# Mutating a nanobody against the GTP-binding protein Era

The target is the GTP-binding protein Era from Rhodobacterales, possibly just one domain of it.

Target sequence: MSRLTASFWVSAYIARLRLADIPAFVVSHGDDTAGAVLVKQATLDGQATLFHRSFDLATGDRTWAVLAQGAERDVDAAIARQRGFDPDLWVIEVEDRAGRHLLDEDGLA

Starting nanobody, numbered sequentially along the chain: QLQLVESGGGLVQAGGSMRLSCAASRNIELYIMGWHRQAPGKQRELVAKIELTSTDYADSVKGRFTISRDNTKNTVYLQMNSLKVEDTAVYYCAADRIGRARVYWGQGTQVTVSS

Every complex described here is a computed model, so the binding outcomes are predictions, not measurements.

## Round 1: N27D

What happens when asparagine 27, in the nanobody's CDR1 loop, becomes aspartate? The modelled interaction stays about the same. Both side chains only graze target F85, so the new negative charge probably sits too far out to matter. The starting design remains the parent, the best design so far, on which each new mutation is made.

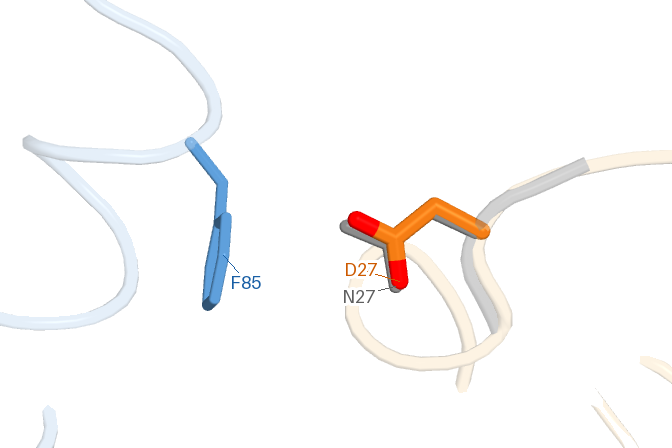
N27D beside target F85, with the old side chain in gray, the new one in orange and the target in blue. Only one of the repeated predictions is pictured each time, with dashes for its possible hydrogen bonds; only those that persist from model to model count as bonds in the text.

## Round 2: G99F

How does phenylalanine fare in place of glycine 99 in CDR3? The modelled interaction gets far weaker, and the glycine stays. In the parent, the backbone of G99 hydrogen-bonds to target H52. The variant cannot be placed reliably on the target, so its contacts are unknown, but a backbone lying this close may leave no room for a ring.

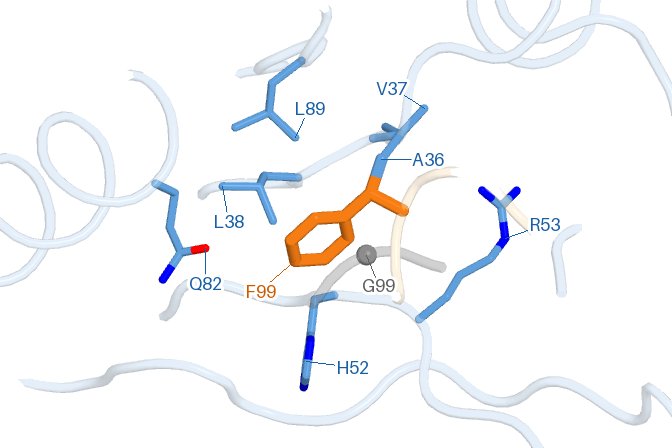
G99F among target A36, V37, L38, H52, R53, Q82 and L89.

## Round 3: I32V

What does shortening isoleucine 32 in CDR1 to valine do? It strengthens the modelled interaction, and I32V is carried forward. I32 rests against target L67, whereas V32, one carbon smaller, only brushes target L67 and H52. Lighter contact does not itself explain the gain, though the smaller side chain might relieve some crowding.

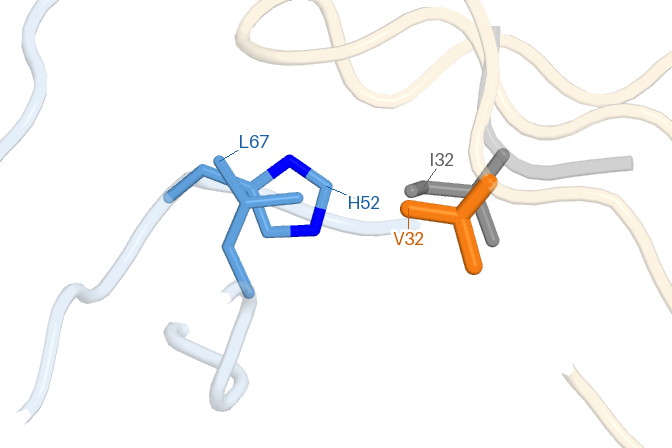
I32V with target H52 and L67.

## Round 4: L52Y

What if leucine 52 in CDR2 becomes tyrosine? The predicted interaction is much weaker, so the mutation is dropped. Nanobody L52 does two jobs: its backbone hydrogen-bonds with that of target L67, and it nestles against target L67, A78 and Q82. With tyrosine, no trustworthy binding pose emerges. The longer, rigid side chain plausibly cannot fit while the two backbones stay paired.

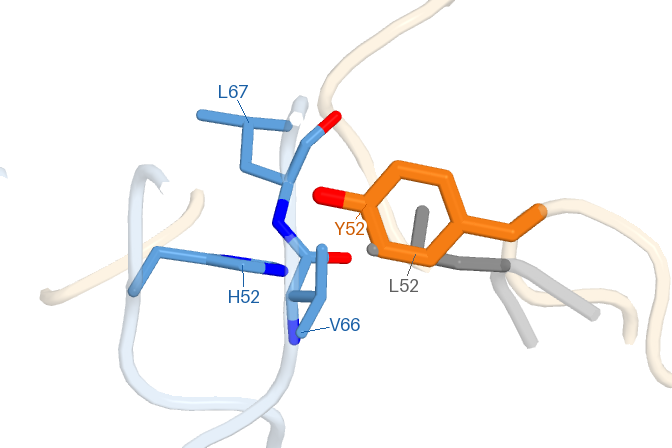
L52Y near target H52, V66 and L67, with the parent overlaid on the variant's pose.

## Round 5: T53L

How does leucine compare with threonine at CDR2 position 53? The modelled interaction gets stronger. T53 lies against target A68 and hydrogen-bonds to the backbone of target Q69. Leucine gives up that bond, keeps the contact with A68 and reaches D74 and V75 on a target helix. The wider nonpolar contact seems to outweigh the lost bond, and the parent now carries I32V/T53L.

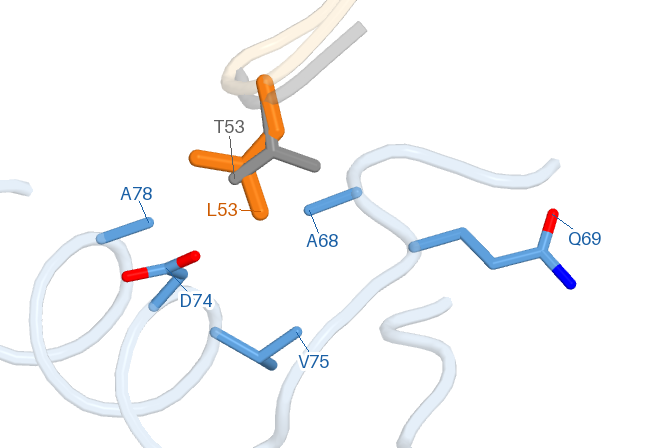
T53L with target A68, Q69, D74, V75 and A78.

## Round 6: L53F

And if that new leucine becomes phenylalanine? The modelled interaction weakens, so L53 stays. The ring keeps leucine's contacts with target A68, D74 and V75 and adds Q69 and A78. Next door, however, nanobody L52 loses target A78 and Q82 while picking up A68, and nanobody I98 comes against target Q82. The ring appears to win its extra contacts at the expense of a well-seated neighbour.

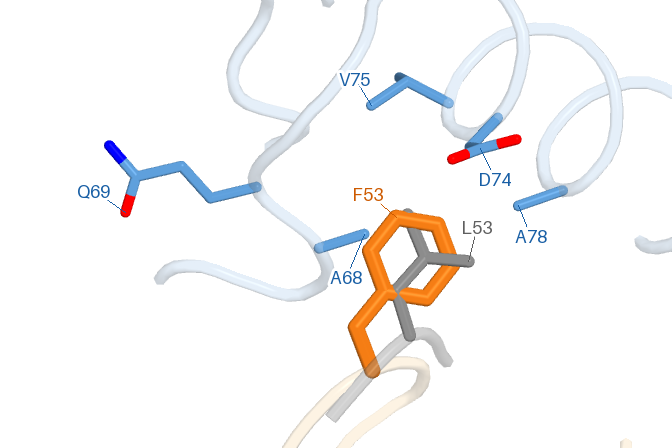
L53F among target A68, Q69, D74, V75 and A78.

## Round 7: N27V

Back in CDR1, what does valine do in place of asparagine 27? The predicted interaction is essentially unchanged, and the parent keeps N27. Valine settles against target F85, which asparagine only skims. A nonpolar side chain is a natural partner for an aromatic ring, yet this closer contact brings no evident benefit.

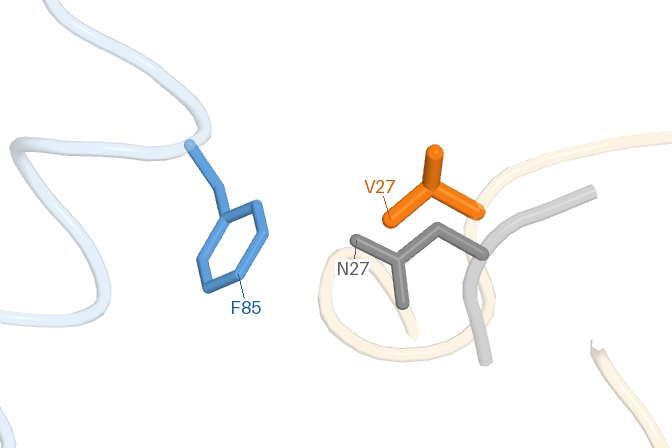
N27V next to target F85.

## Round 8: L52K

What comes of putting lysine at CDR2 position 52? The modelled interaction becomes far weaker, and leucine is retained. The variant has no dependable pose to compare with leucine's backbone bond and its fit against target L67, A78 and Q82. A likely cause is the cost of pulling a charged amine out of water and into a largely nonpolar spot.

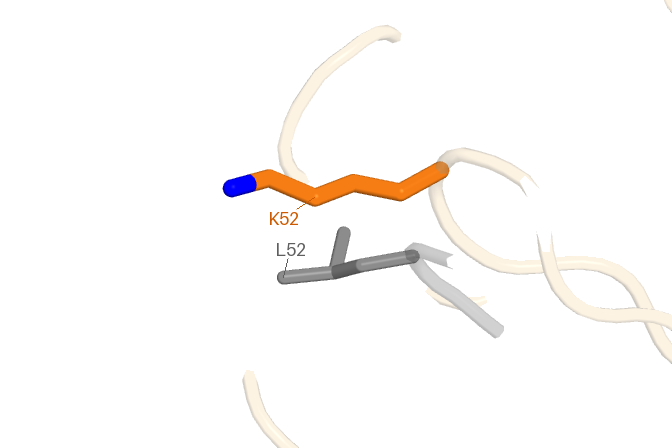
L52K, with the parent superimposed on the variant's pose.

## Round 9: D96L

How does the design respond when aspartate 96 in CDR3 becomes leucine? Its predicted interaction weakens sharply, and the mutation is set aside. D96 hydrogen-bonds to S54 on a target strand. Leucine's side chain cannot make such a bond, which may be why the model fails to settle on a convincing complex.

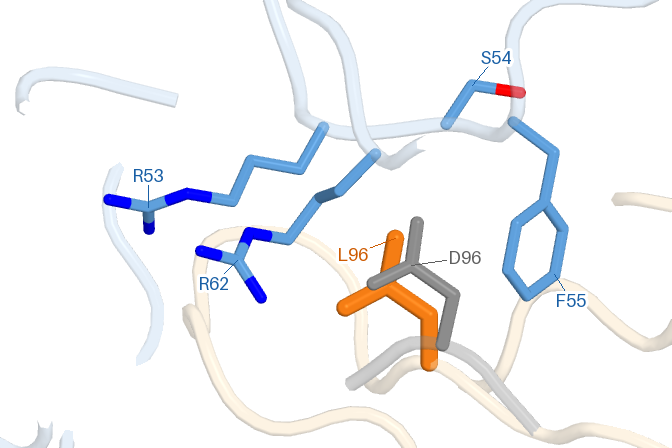
D96L near target R53, S54, F55 and R62, with the parent laid over the variant's pose.

## Round 10: L53R

What about arginine for leucine 53 in CDR2? The result is a far weaker modelled interaction, leaving the parent as it is. L53 sits against target A68, D74 and V75, while the placement of the arginine variant is uncertain. Target D74 could in principle offer a salt bridge, but the nonpolar A68 and V75 probably make poor company for a long, charged side chain.

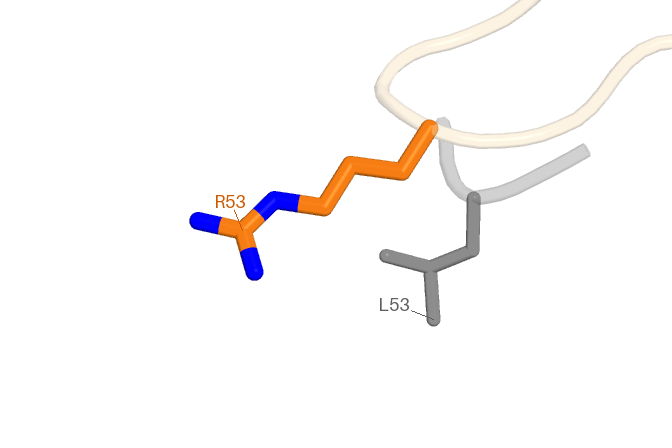
L53R, with the parent aligned to the variant's pose.

## Round 11: L53I

Does it matter whether position 53 holds leucine or isoleucine? The modelled interaction holds about level, and the parent keeps leucine. Isoleucine touches the same target residues, A68, D74 and V75. This patch apparently cares more about size and nonpolar character than about where the side chain branches.

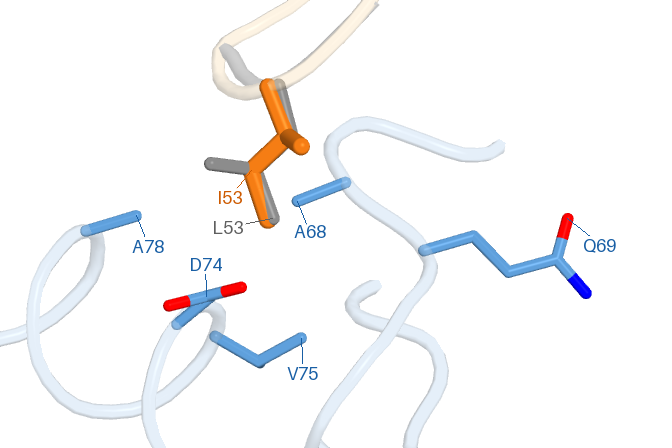
L53I alongside target A68, Q69, D74, V75 and A78.

## Round 12: E51Y

What follows when glutamate 51 in CDR2 becomes tyrosine? The modelled interaction gets much weaker, and the mutation is not kept. E51 makes only glancing contact with target V66 and L67. Tyrosine presses against target L67 and Q82 and hydrogen-bonds to the latter, but the nanobody shifts on the target.

In the new pose, nanobody L52 loses its backbone bond to target L67, and nanobody E29 loses both its backbone bond to target Q82 and its contact with F85. In exchange, the backbone of nanobody L30 bonds to target Q82, nanobody S54 meets target A68, and nanobody D96 forms a salt bridge with target R62. These gains seem too little to make up for the original arrangement.

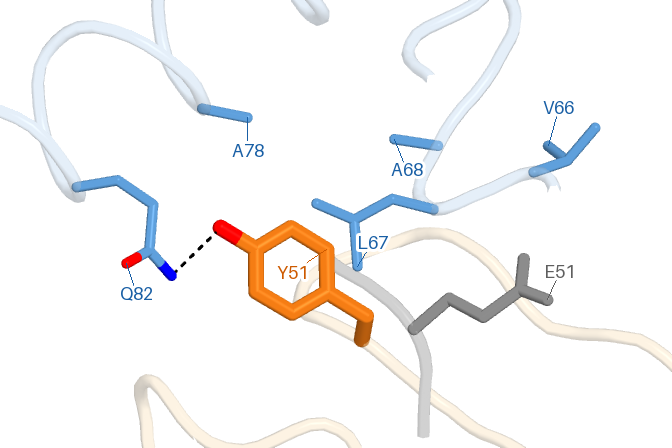
E51Y with target V66, L67, A68, A78 and Q82.

## Round 13: D96Y

How does tyrosine do in place of aspartate 96 in CDR3? It makes the predicted interaction far weaker, so D96 stays. As with leucine here, no reliable pose is found. Both replacements remove the small carboxylate that bonds to target S54, and both add bulk, so either effect could be responsible.

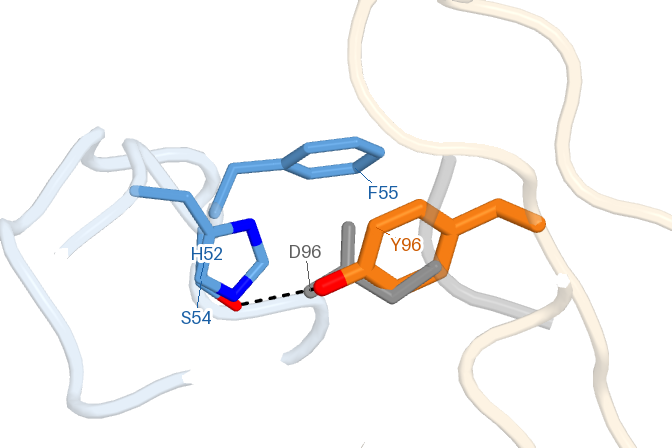
D96Y near target H52, S54 and F55, with the parent overlaid on the variant's pose.

## Round 14: E51L

What if glutamate 51 in CDR2 becomes leucine? The modelled interaction grows stronger. Where glutamate hardly reaches target V66 and L67, leucine rests directly on L67. It probably suits that nonpolar side chain better than a carboxylate does, and it avoids the shift seen with tyrosine. The parent becomes I32V/E51L/T53L.

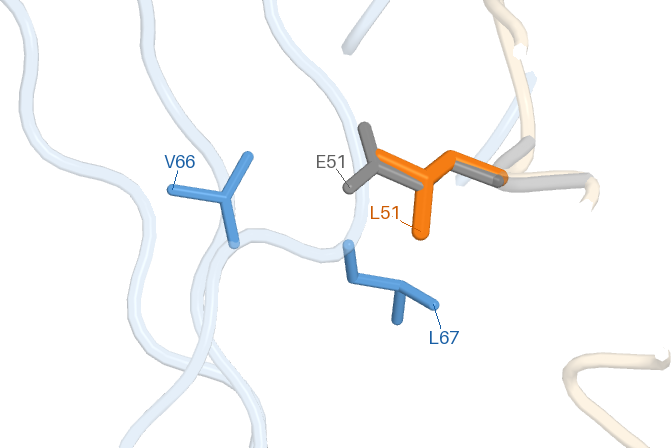
E51L beside target V66 and L67.

## Round 15: L30V

What is the effect of trimming leucine 30 in CDR1 to valine? There is no real change in the modelled interaction, and L30 remains. Either side chain leans on target F85, which suggests that a smaller nonpolar partner serves this ring about as well.

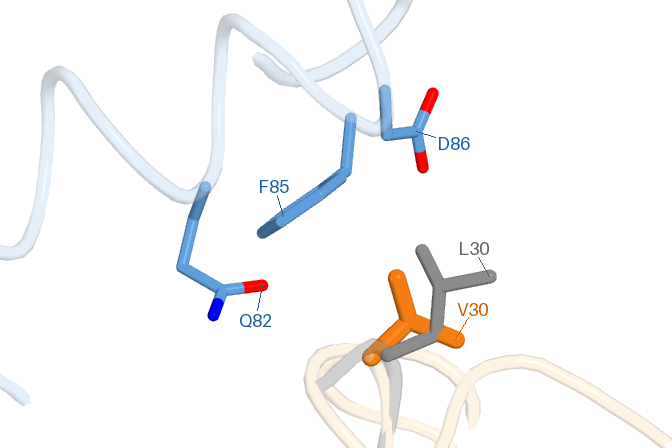
L30V with target Q82, F85 and D86.

## Round 16: L51G

How does glycine compare with leucine at CDR2 position 51? The predicted interaction gets weaker, so the parent keeps L51. Without a side chain, the packing against target L67 dwindles to a faint touch, and the loop may also be more flexible. Since glycine is uncharged too, the comparison suggests that leucine contributes something beyond removing glutamate's charge.

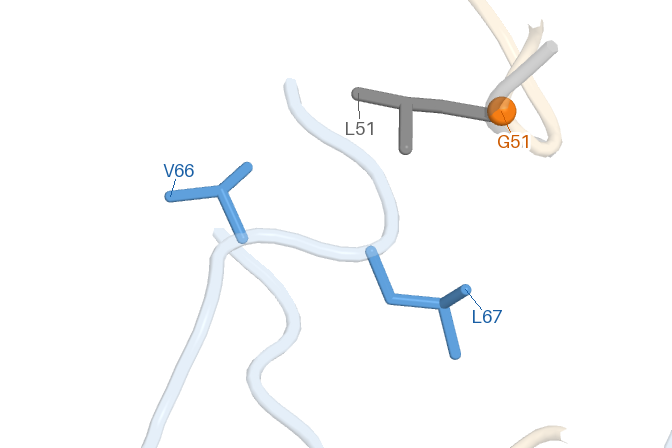
L51G next to target V66 and L67.

## Round 17: G99Q

What happens with glutamine in place of glycine 99 in CDR3? The modelled interaction weakens greatly, and the glycine is kept. The parent's backbone bond to target H52 cannot be assessed in the variant, whose pose is too uncertain. A flexible polar side chain thus fails much as phenylalanine does, pointing to a lack of space or to a backbone shape that only glycine adopts easily.

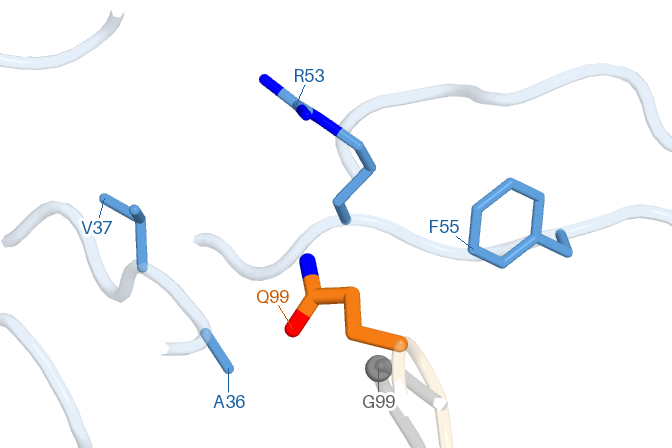
G99Q among target A36, V37, R53 and F55.

## The best design: I32V/E51L/T53L

The top-ranked variant carries three mutations, and its modelled interaction is far stronger than that of the starting nanobody. Its interface is predicted with confidence.

Final sequence: QLQLVESGGGLVQAGGSMRLSCAASRNIELYVMGWHRQAPGKQRELVAKILLLSTDYADSVKGRFTISRDNTKNTVYLQMNSLKVEDTAVYYCAADRIGRARVYWGQGTQVTVSS

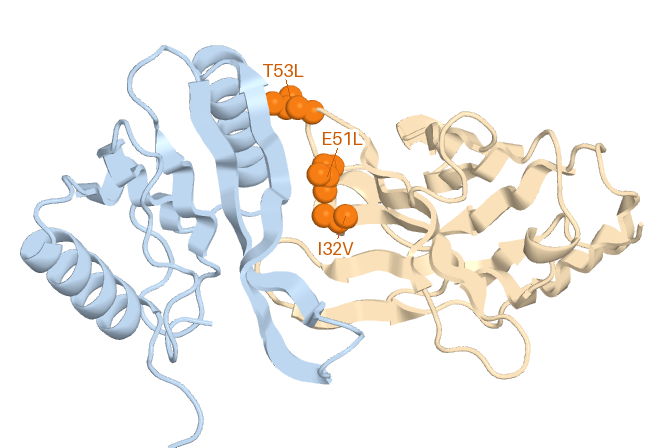
The whole final complex, with the target in pale blue, the nanobody in pale orange and the side chains of I32V/E51L/T53L as orange spheres.

## What this target wants from a binder

The predictions favor medium-sized aliphatic side chains across CDR2. Nanobody L51 covers target L67, L52 pairs with that residue's backbone while reaching target A78 and Q82, and leucine or isoleucine at 53 meets target A68, D74 and V75. The aromatic residues tried at these three positions all weaken the modelled interaction, even when they add contacts, as do lysine at 52 and arginine at 53. At nanobody position 32, also near target L67, valine is favored over isoleucine.

In CDR3, the predictions favor keeping aspartate at 96, which bonds to target S54, and glycine at 99, whose backbone bonds to target H52. CDR1 positions 27 and 30, beside target F85, tolerate the mutations tried but gain nothing from them.

Other contacts come from positions that are never mutated here, so their importance is untested. Nanobody E29 forms a salt bridge with target R81, and nanobody R97 and R100 do the same with target D86. Nanobody A101 pairs backbones with target R53, while nanobody I98, V103 and framework residue R44 lie against target L67, F55 and L57, respectively.

Overall, the models favor a binder that covers the nonpolar surface around target L67 and A68 with modest side chains, preserves the backbone hydrogen bonds, and avoids bulk that displaces a neighbour or shifts the pose.